Our target was a DUF7344 domain-containing protein from Halalkalicoccus jeotgali: MATISEEVRTMSEADIETELSLSDIYMLLSNERRLIVIELLARDRSEWDKRDLARELVTRTKGEGHSYSDYQNAHVSLIQTHLPKLRDHGVIRAGGDGERRLDPISPGPAFDLVLNAKNGAALAMSAERALGEGKTGESA

Our starting binder was a nanobody: DVQLQASGGGSVQAGGSLRLSCVASQNISSFIRMGWYRQVPGSQRERVALISDYWTSYAGSVEGRFTISRDNAKNSIYLQMNNLKPEDSAVYYCRAALDDAYWGQGTQVTVSS

Computed backbone of the complex, before any changes:
């Protein structure tokens, strides 16, 4: 009796009630740091802590020669802005008790929706570059 | 379809050292993070050490005593464990991720007083 309701309940309670508008998706994808966080979690879906994310983030945006100030800026921006935005829209799960901690971090119920939107945009960009390169090659 | 093979566990007296090895079936430079976790029966698996291209990190309880390293040519990571204590006794697992997480078989470390 509960088995069919359980499957529907799991899918509908978590995923369907996370209603992201297209405008929400564009807002979430409008920031380089949020894009990198999404990519990191797509490549390693296990739990992260915010310091490890900040270390990856600062290296990918500022290089290996970044300053401690660069790291601290990335870490603060994750805590104050990016992780809360991603969590509040269901893209990540963040924190056990208390929202200030934000650890551990893992994909949330809207993660694959937003990841698929990001990948679709990247595919469209790649197709445009391929068409341009074909045109350039033909001009010779 | 990454395979990880951990080895180097064993029994040692407190204050002793062990070196764990984990060999991957493919080029480890493609993984974002690799690392070591440990588990005592009845507890959750806990992070011990992680390594990326750019950084290492350690649980506070092992910092200064354990060193994670890697050798890309041998597709391996290592955990050098010095000044071992009885509370370090656990099954140690290596882990890597490339889209999905991959876990090695555990290797037992037993530290006696």
């Amino acid at each position: 009796m509960a088995t069919i309701s359980e499957e529907v309940r799991t899918m509908s309670e978590a995923d369907i009630e996370t209603e992201l508008s297209l405008s929400d998706i564009y807002m979430l994808l409008s920031n380089e740091r949020r894009l990198i966080v999404i990519e990191l979690l797509a490549r390693d879906r296990s739990e992260w802590d915010k310091r490890d994310l900040a270390r990856e983030l600062v290296t990918r945006t500022k290089g290996e020669g970044h300053s401690y100030s660069d790291y601290q800026n990335a870490h603060v921006s994750l805590i104050q802005t990016h992780l809360p935005k991603l969590r509040d829209h269901g893209v990540i799960r963040a924190g056990g008790d208390g929202e200030r901690r934000l650890d551990p971090i893992s994909p949330g119920p809207a993660f694959d929706l937003v990841l698929n939107a990001k990948n679709g945009a990247a595919l469209a960009m790649s197709a445009e570059r391929a068409l341009g390169e074909g045109k350039t090659g033909e001009s010779a | 379809d990454v395979q990880l093979q951990a080895s180097g566990g064993g029994s040692v007296q407190a204050g002793g050292s062990l070196r764990l090895s984990c060999v991957a079936s493919q080029n480890i430079s493609s993984f974002i993070r690799m690392g070591w976790y440990r588990q005592v029966p009845g507890s959750q698996r806990e992070r011990v050490a992680l390594i990326s291209d750019y950084w290492t990190s350690y649980a506070g309880s092992v910092e200064g005593r354990f060193t994670i390293s890697r050798d890309n040519a041998k597709n391996s990571i290592y955990l050098q464990m010095n000044n071992l204590k009885p509370e370090d006794s656990a099954v140690y697992y290596c882990r890597a991720a490339l889209d999905d997480a991959y876990w090695g078989q555990g290797t037992q470390v037993t530290v006696s007083s």

The site comprised target helix residues L40, A42, R43, D52, R55, E56, T59 and R60, and loop residues D44, S46, E47, W48, D49 and E64. Picture a mostly acidic surface, with a few arginines and a hydrophobic patch at L40 and W48. Numbering is sequential along each chain, with no antibody scheme.

All structures, and all verdicts on whether binding rose, fell or held, were computed rather than measured. Each mutant was compared with the parent sequence, meaning the best design so far.

## R to L at position 33

The predicted effect of R to L at position 33 was strongly unfavorable for binding. In CDR1, the binder's arginine had formed a salt bridge with target D44, hydrogen-bonded to S46 and rested against W48. Leucine could supply neither polar bond, which probably explains why the mutant had no reliable placement on the target.

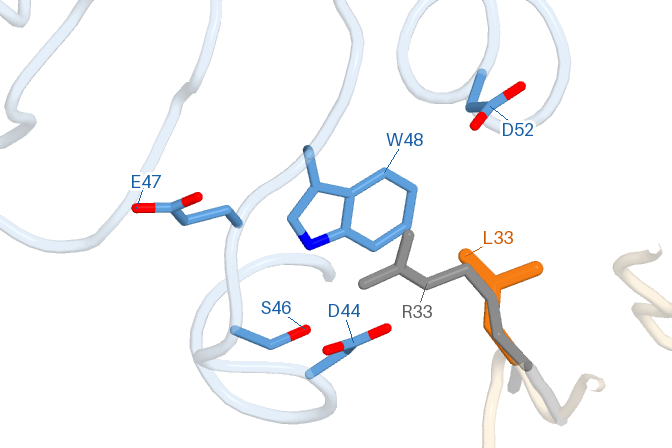
R to L at position 33, with the old side chain gray, the new one orange, and target D44, S46 and W48 blue. These views use one predicted model apiece and draw its polar contacts as dashes; the text counts only contacts that most of the models share.

## I to L at position 32

The mutant with I to L at position 32 was predicted to be about as strong a binder as the parent sequence. Like isoleucine, leucine at this CDR1 position lay against target L40, R43 and W48. The patch apparently accepted either branching pattern, and isoleucine stayed.

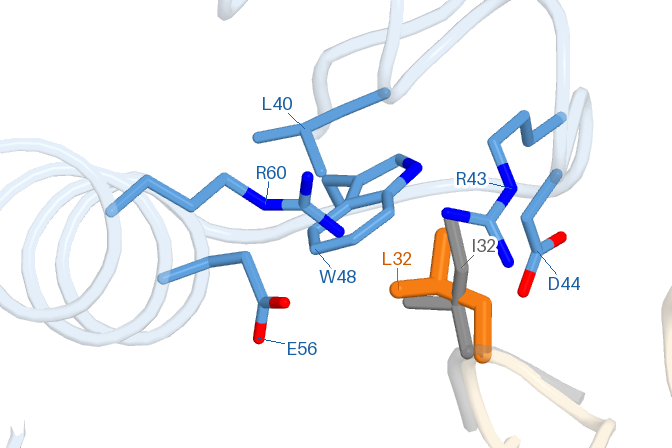
I to L at position 32, with target L40, R43 and W48.

## R to I at position 33

Carrying I in place of R at position 33, the nanobody was expected to bind far worse than the parent sequence. No convincing complex emerged. Isoleucine might suit the ring of target W48, but it had nothing to offer arginine's polar partners, D44 and S46.

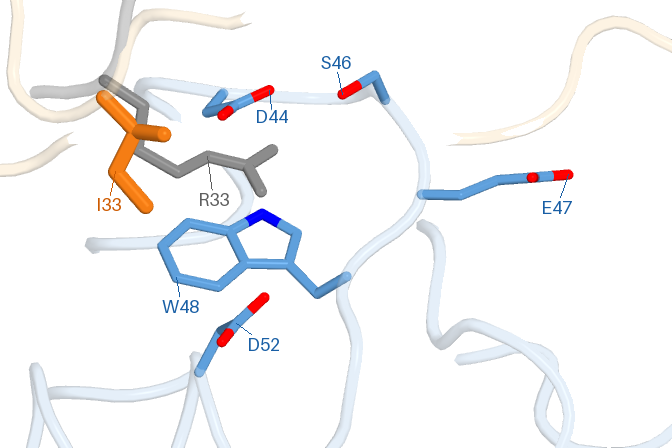
R to I at position 33, with target D44, S46 and W48.

## R to T at position 33

Applied to the parent sequence, R to T at position 33 strongly disfavored predicted binding, leaving the binder's placement uncertain. Threonine can hydrogen-bond, but it is short and uncharged. Polarity alone seemed a poor substitute for arginine's reach toward target S46 and its attraction to D44.

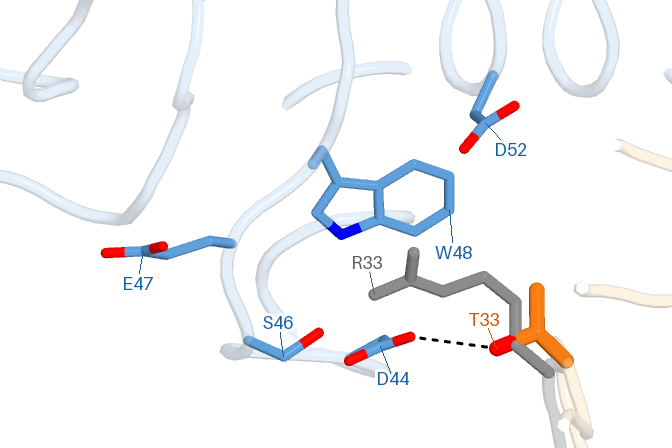
R to T at position 33, with target D44, S46 and W48.

## Y to H at position 54

Y to H at position 54 gave essentially no change in predicted binding. The binder's CDR2 tyrosine had leaned on target T59 and E64. Histidine kept both contacts and added a hydrogen bond to E64, perhaps only replacing one with water. The replacement was not kept.

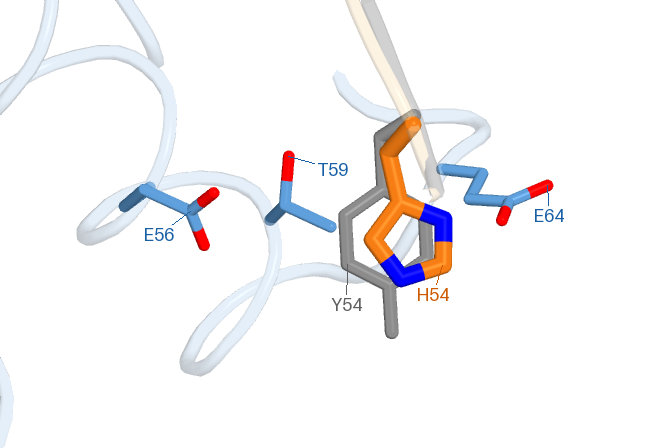
Y to H at position 54, with target T59 and E64.

## Y to F at position 54

The computed effect of Y to F at position 54 was neutral for binding. Phenylalanine met target T59 and E64 as tyrosine had, suggesting that the hydroxyl contributed little. Tyrosine remained.

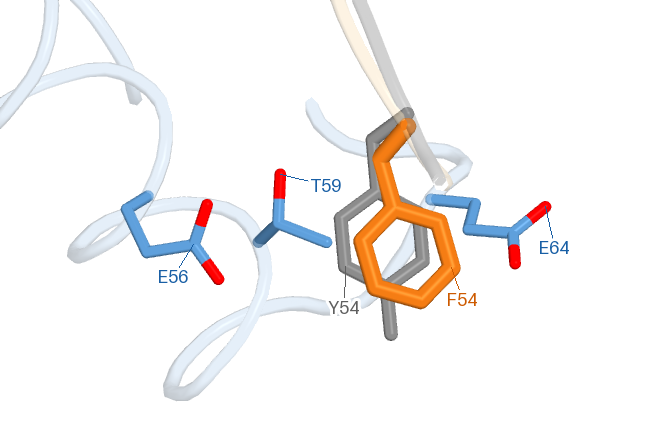
Y to F at position 54, with target T59 and E64.

## A to I at position 97

Built from the parent sequence, the mutant with A to I at position 97 was a much weaker predicted binder. This CDR3 alanine had sat against target D44, and with isoleucine no dependable arrangement was found. The bulkier group may have crowded D44, which also formed salt bridges with binder R33 and R95.

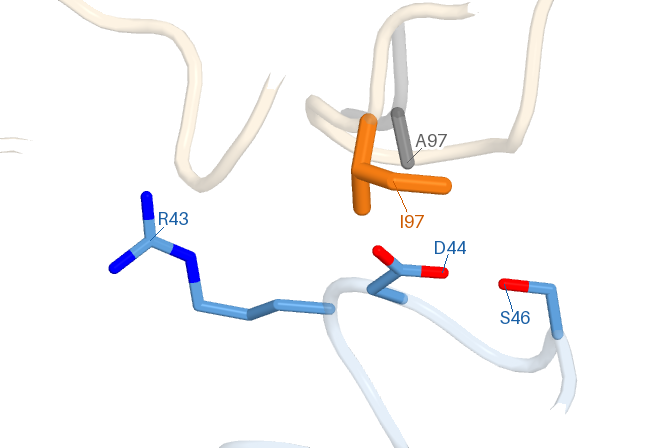
A to I at position 97, overlaid on the parent sequence's pose, with target R43, D44 and S46.

## S to P at position 57

With S to P at position 57, the nanobody was modelled as binding far worse. The CDR2 serine had only grazed target D52 and R55, so lost contacts hardly explained why the mutant could not be placed reliably. Proline restricts the backbone and lacks an amide hydrogen, so it may have distorted the loop.

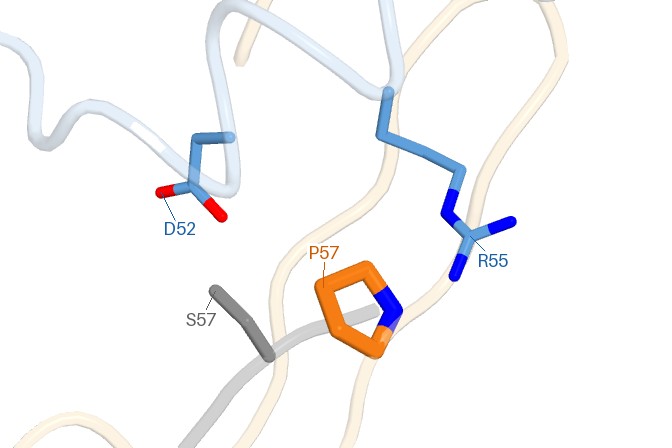
S to P at position 57, with target D52 and R55.

## I to S at position 32

Introduced into the parent sequence, I to S at position 32 heavily disfavored computed binding. Isoleucine had covered target L40, R43 and W48, whereas the serine mutant had no well-defined bound position. A small polar group probably could not fill that largely greasy patch.

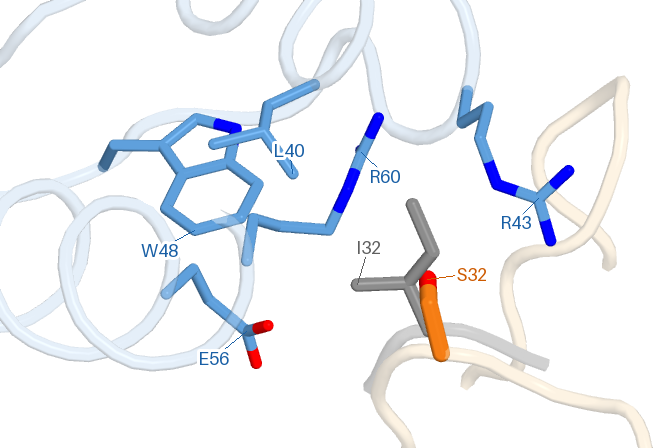
I to S at position 32, with target L40, R43 and W48.

## W to K at position 55

W to K at position 55 made a far worse predicted binder, with no trustworthy complex. The CDR2 tryptophan had spread across target D52, R55 and E56 and hydrogen-bonded to E56. Lysine might look suited to those acids, but its charge apparently could not make up for the broad, rigid ring.

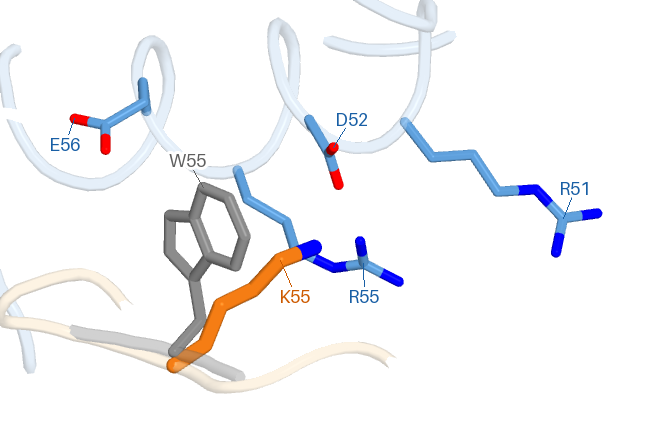
W to K at position 55, overlaid on the parent sequence's pose, with target D52, R55 and E56.

## R to G at position 33

The modelled effect of R to G at position 33 was highly unfavorable for binding. Glycine removed the whole side chain that had engaged target D44, S46 and W48, which was probably why no clear binding mode remained.

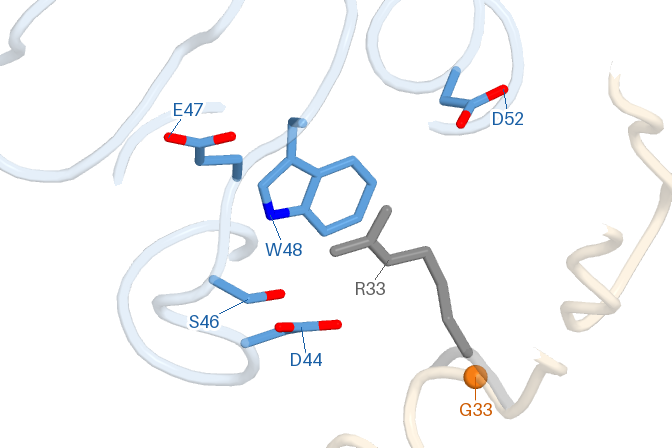
R to G at position 33, overlaid on the parent sequence's pose, with target D44, S46 and W48.

## I to Q at position 32

The mutant with I to Q at position 32 was predicted to be much weaker than the parent sequence, and its bound position was unresolved. Glutamine had ample length, so size alone was unlikely to be the problem. Its polar amide presumably fitted poorly where isoleucine had met target L40 and W48.

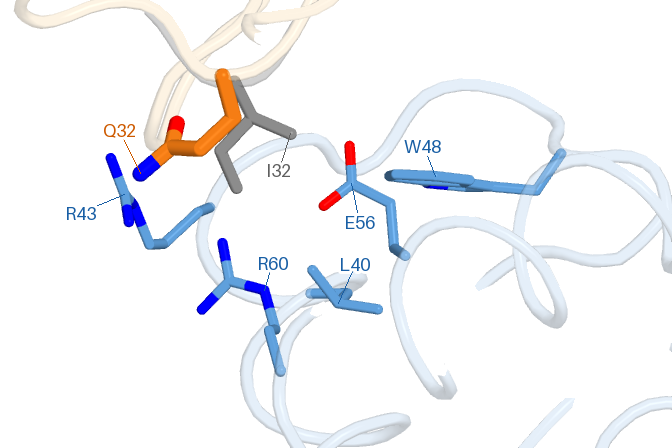
I to Q at position 32, overlaid on the parent sequence's pose, with target L40, R43 and W48.

## D to S at position 53

Carrying D to S at position 53, the nanobody was predicted to bind far better, and it became the parent sequence. Neither residue at this CDR2 position touched the target consistently. Elsewhere, the backbone of binder T56 gained a hydrogen bond to target R55, binder D99 gained a salt bridge with target R43, and binder I32 lost contact with target L40.

The benefit therefore looked indirect. Removing a negative charge may have eased repulsion from the acidic site, or serine may have let the loop settle differently.

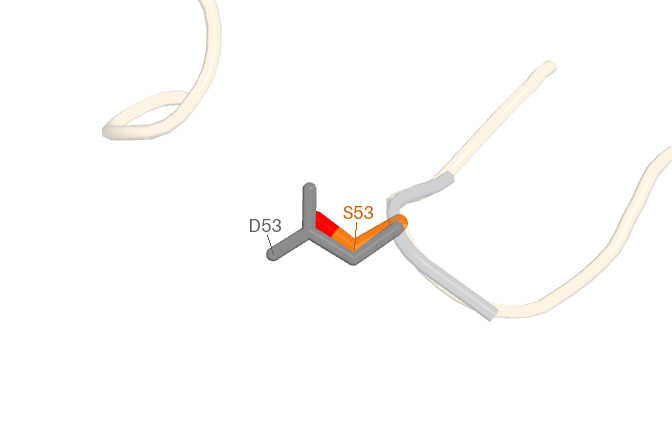
D to S at position 53, with no target residue near enough to draw.

## L to D at position 98

Applied to the new parent sequence, L to D at position 98 favored predicted binding. The CDR3 leucine had only brushed target R43, while aspartate formed a salt bridge with it, and binder D99 lost its own bridge to that arginine. The backbone of binder S30 also gained a hydrogen bond to R43, and binder I32 regained target L40.

An acid was plausibly better placed to hold R43 from position 98 than from 99. This mutant, with S53 and D98, became the parent sequence.

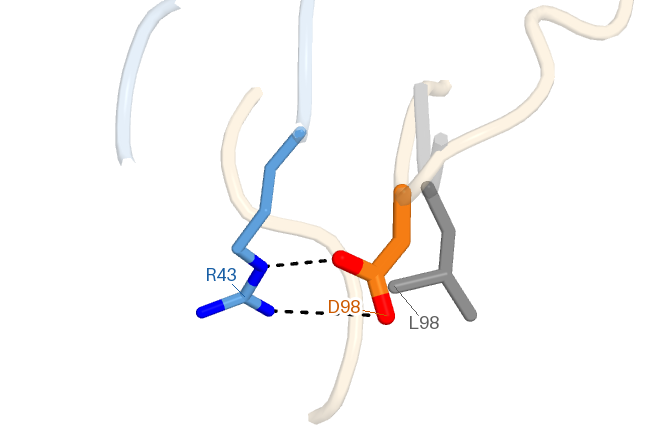
L to D at position 98, with target R43.

## Y to A at position 54

Y to A at position 54 brought no real change in expected binding. Even alanine kept the contacts with target T59 and E64, so the ring appeared dispensable. The parent sequence stayed as it was.

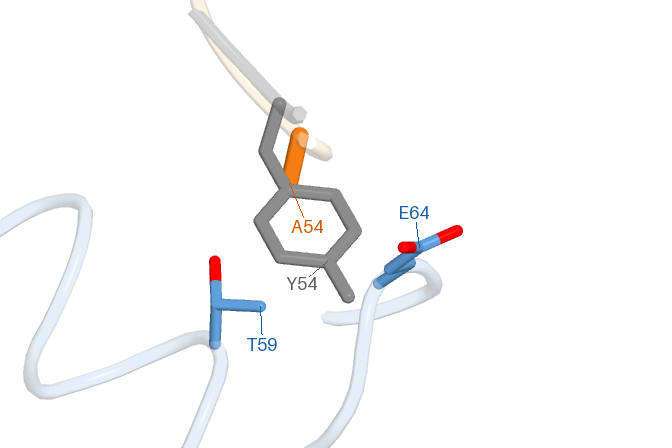
Y to A at position 54, with target T59 and E64.

## S to N at position 57

The predicted effect of S to N at position 57 was neutral for binding. By now the binder's serine was hydrogen-bonded to target D52. Asparagine bonded to both target D49 and D52 and pressed against D52, while binder R33 added close contact with target D44. The cost of stripping water from these polar groups may have offset the gains, and serine stayed.

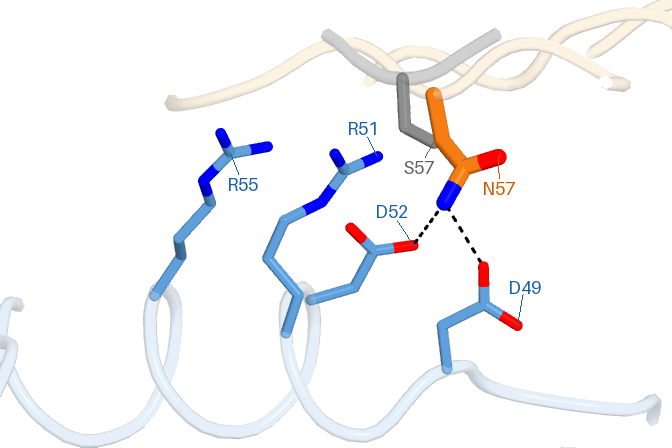
S to N at position 57, with target D49 and D52.

## S to R at position 30

The mutant with S to R at position 30 was neither clearly stronger nor weaker in predicted binding, and it was not kept. This CDR1 residue hydrogen-bonded to target R43 through its backbone both before and after, which probably explains why the side chain mattered little.

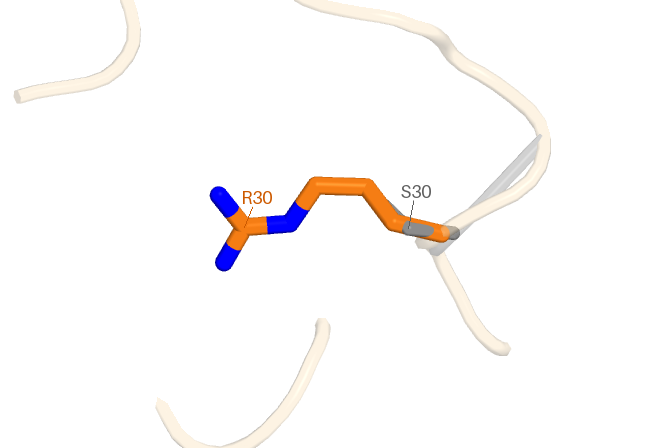
S to R at position 30, with no target residue near enough to draw.

## What the predictions favored

The best design carried D to S at position 53 and L to D at position 98, and was predicted to bind far better than the starting nanobody: DVQLQASGGGSVQAGGSLRLSCVASQNISSFIRMGWYRQVPGSQRERVALISSYWTSYAGSVEGRFTISRDNAKNSIYLQMNNLKPEDSAVYYCRAADDDAYWGQGTQVTVSS

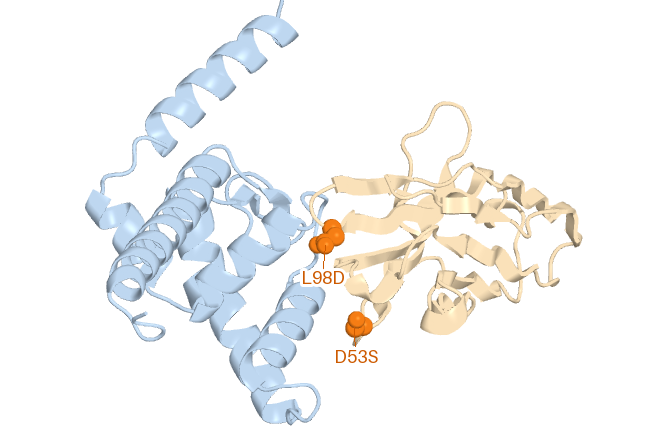
The final complex, with the target pale blue, the binder pale orange, and side chains that differ from the start as orange spheres.

So what did this target want? The predictions favored arginine at binder position 33 to engage target D44, S46 and W48, and isoleucine or leucine at 32 for the hydrophobic patch. They also favored tryptophan at 55 across the target helix, a small alanine at 97, serine over aspartate at 53, and aspartate at 98 facing target R43.

Binder R95 and framework R47 formed salt bridges with target D44 and D49 respectively, and binder S52 hydrogen-bonded to target E56, though none of these was varied. Binder positions 30 and 54 tolerated the replacements tried, and extra hydrogen bonds at 54 or 57 brought no predicted gain.

The predictions argued against giving up the binder's R33 or W55, putting a polar side chain at 32, adding bulk at 97, or placing proline at 57.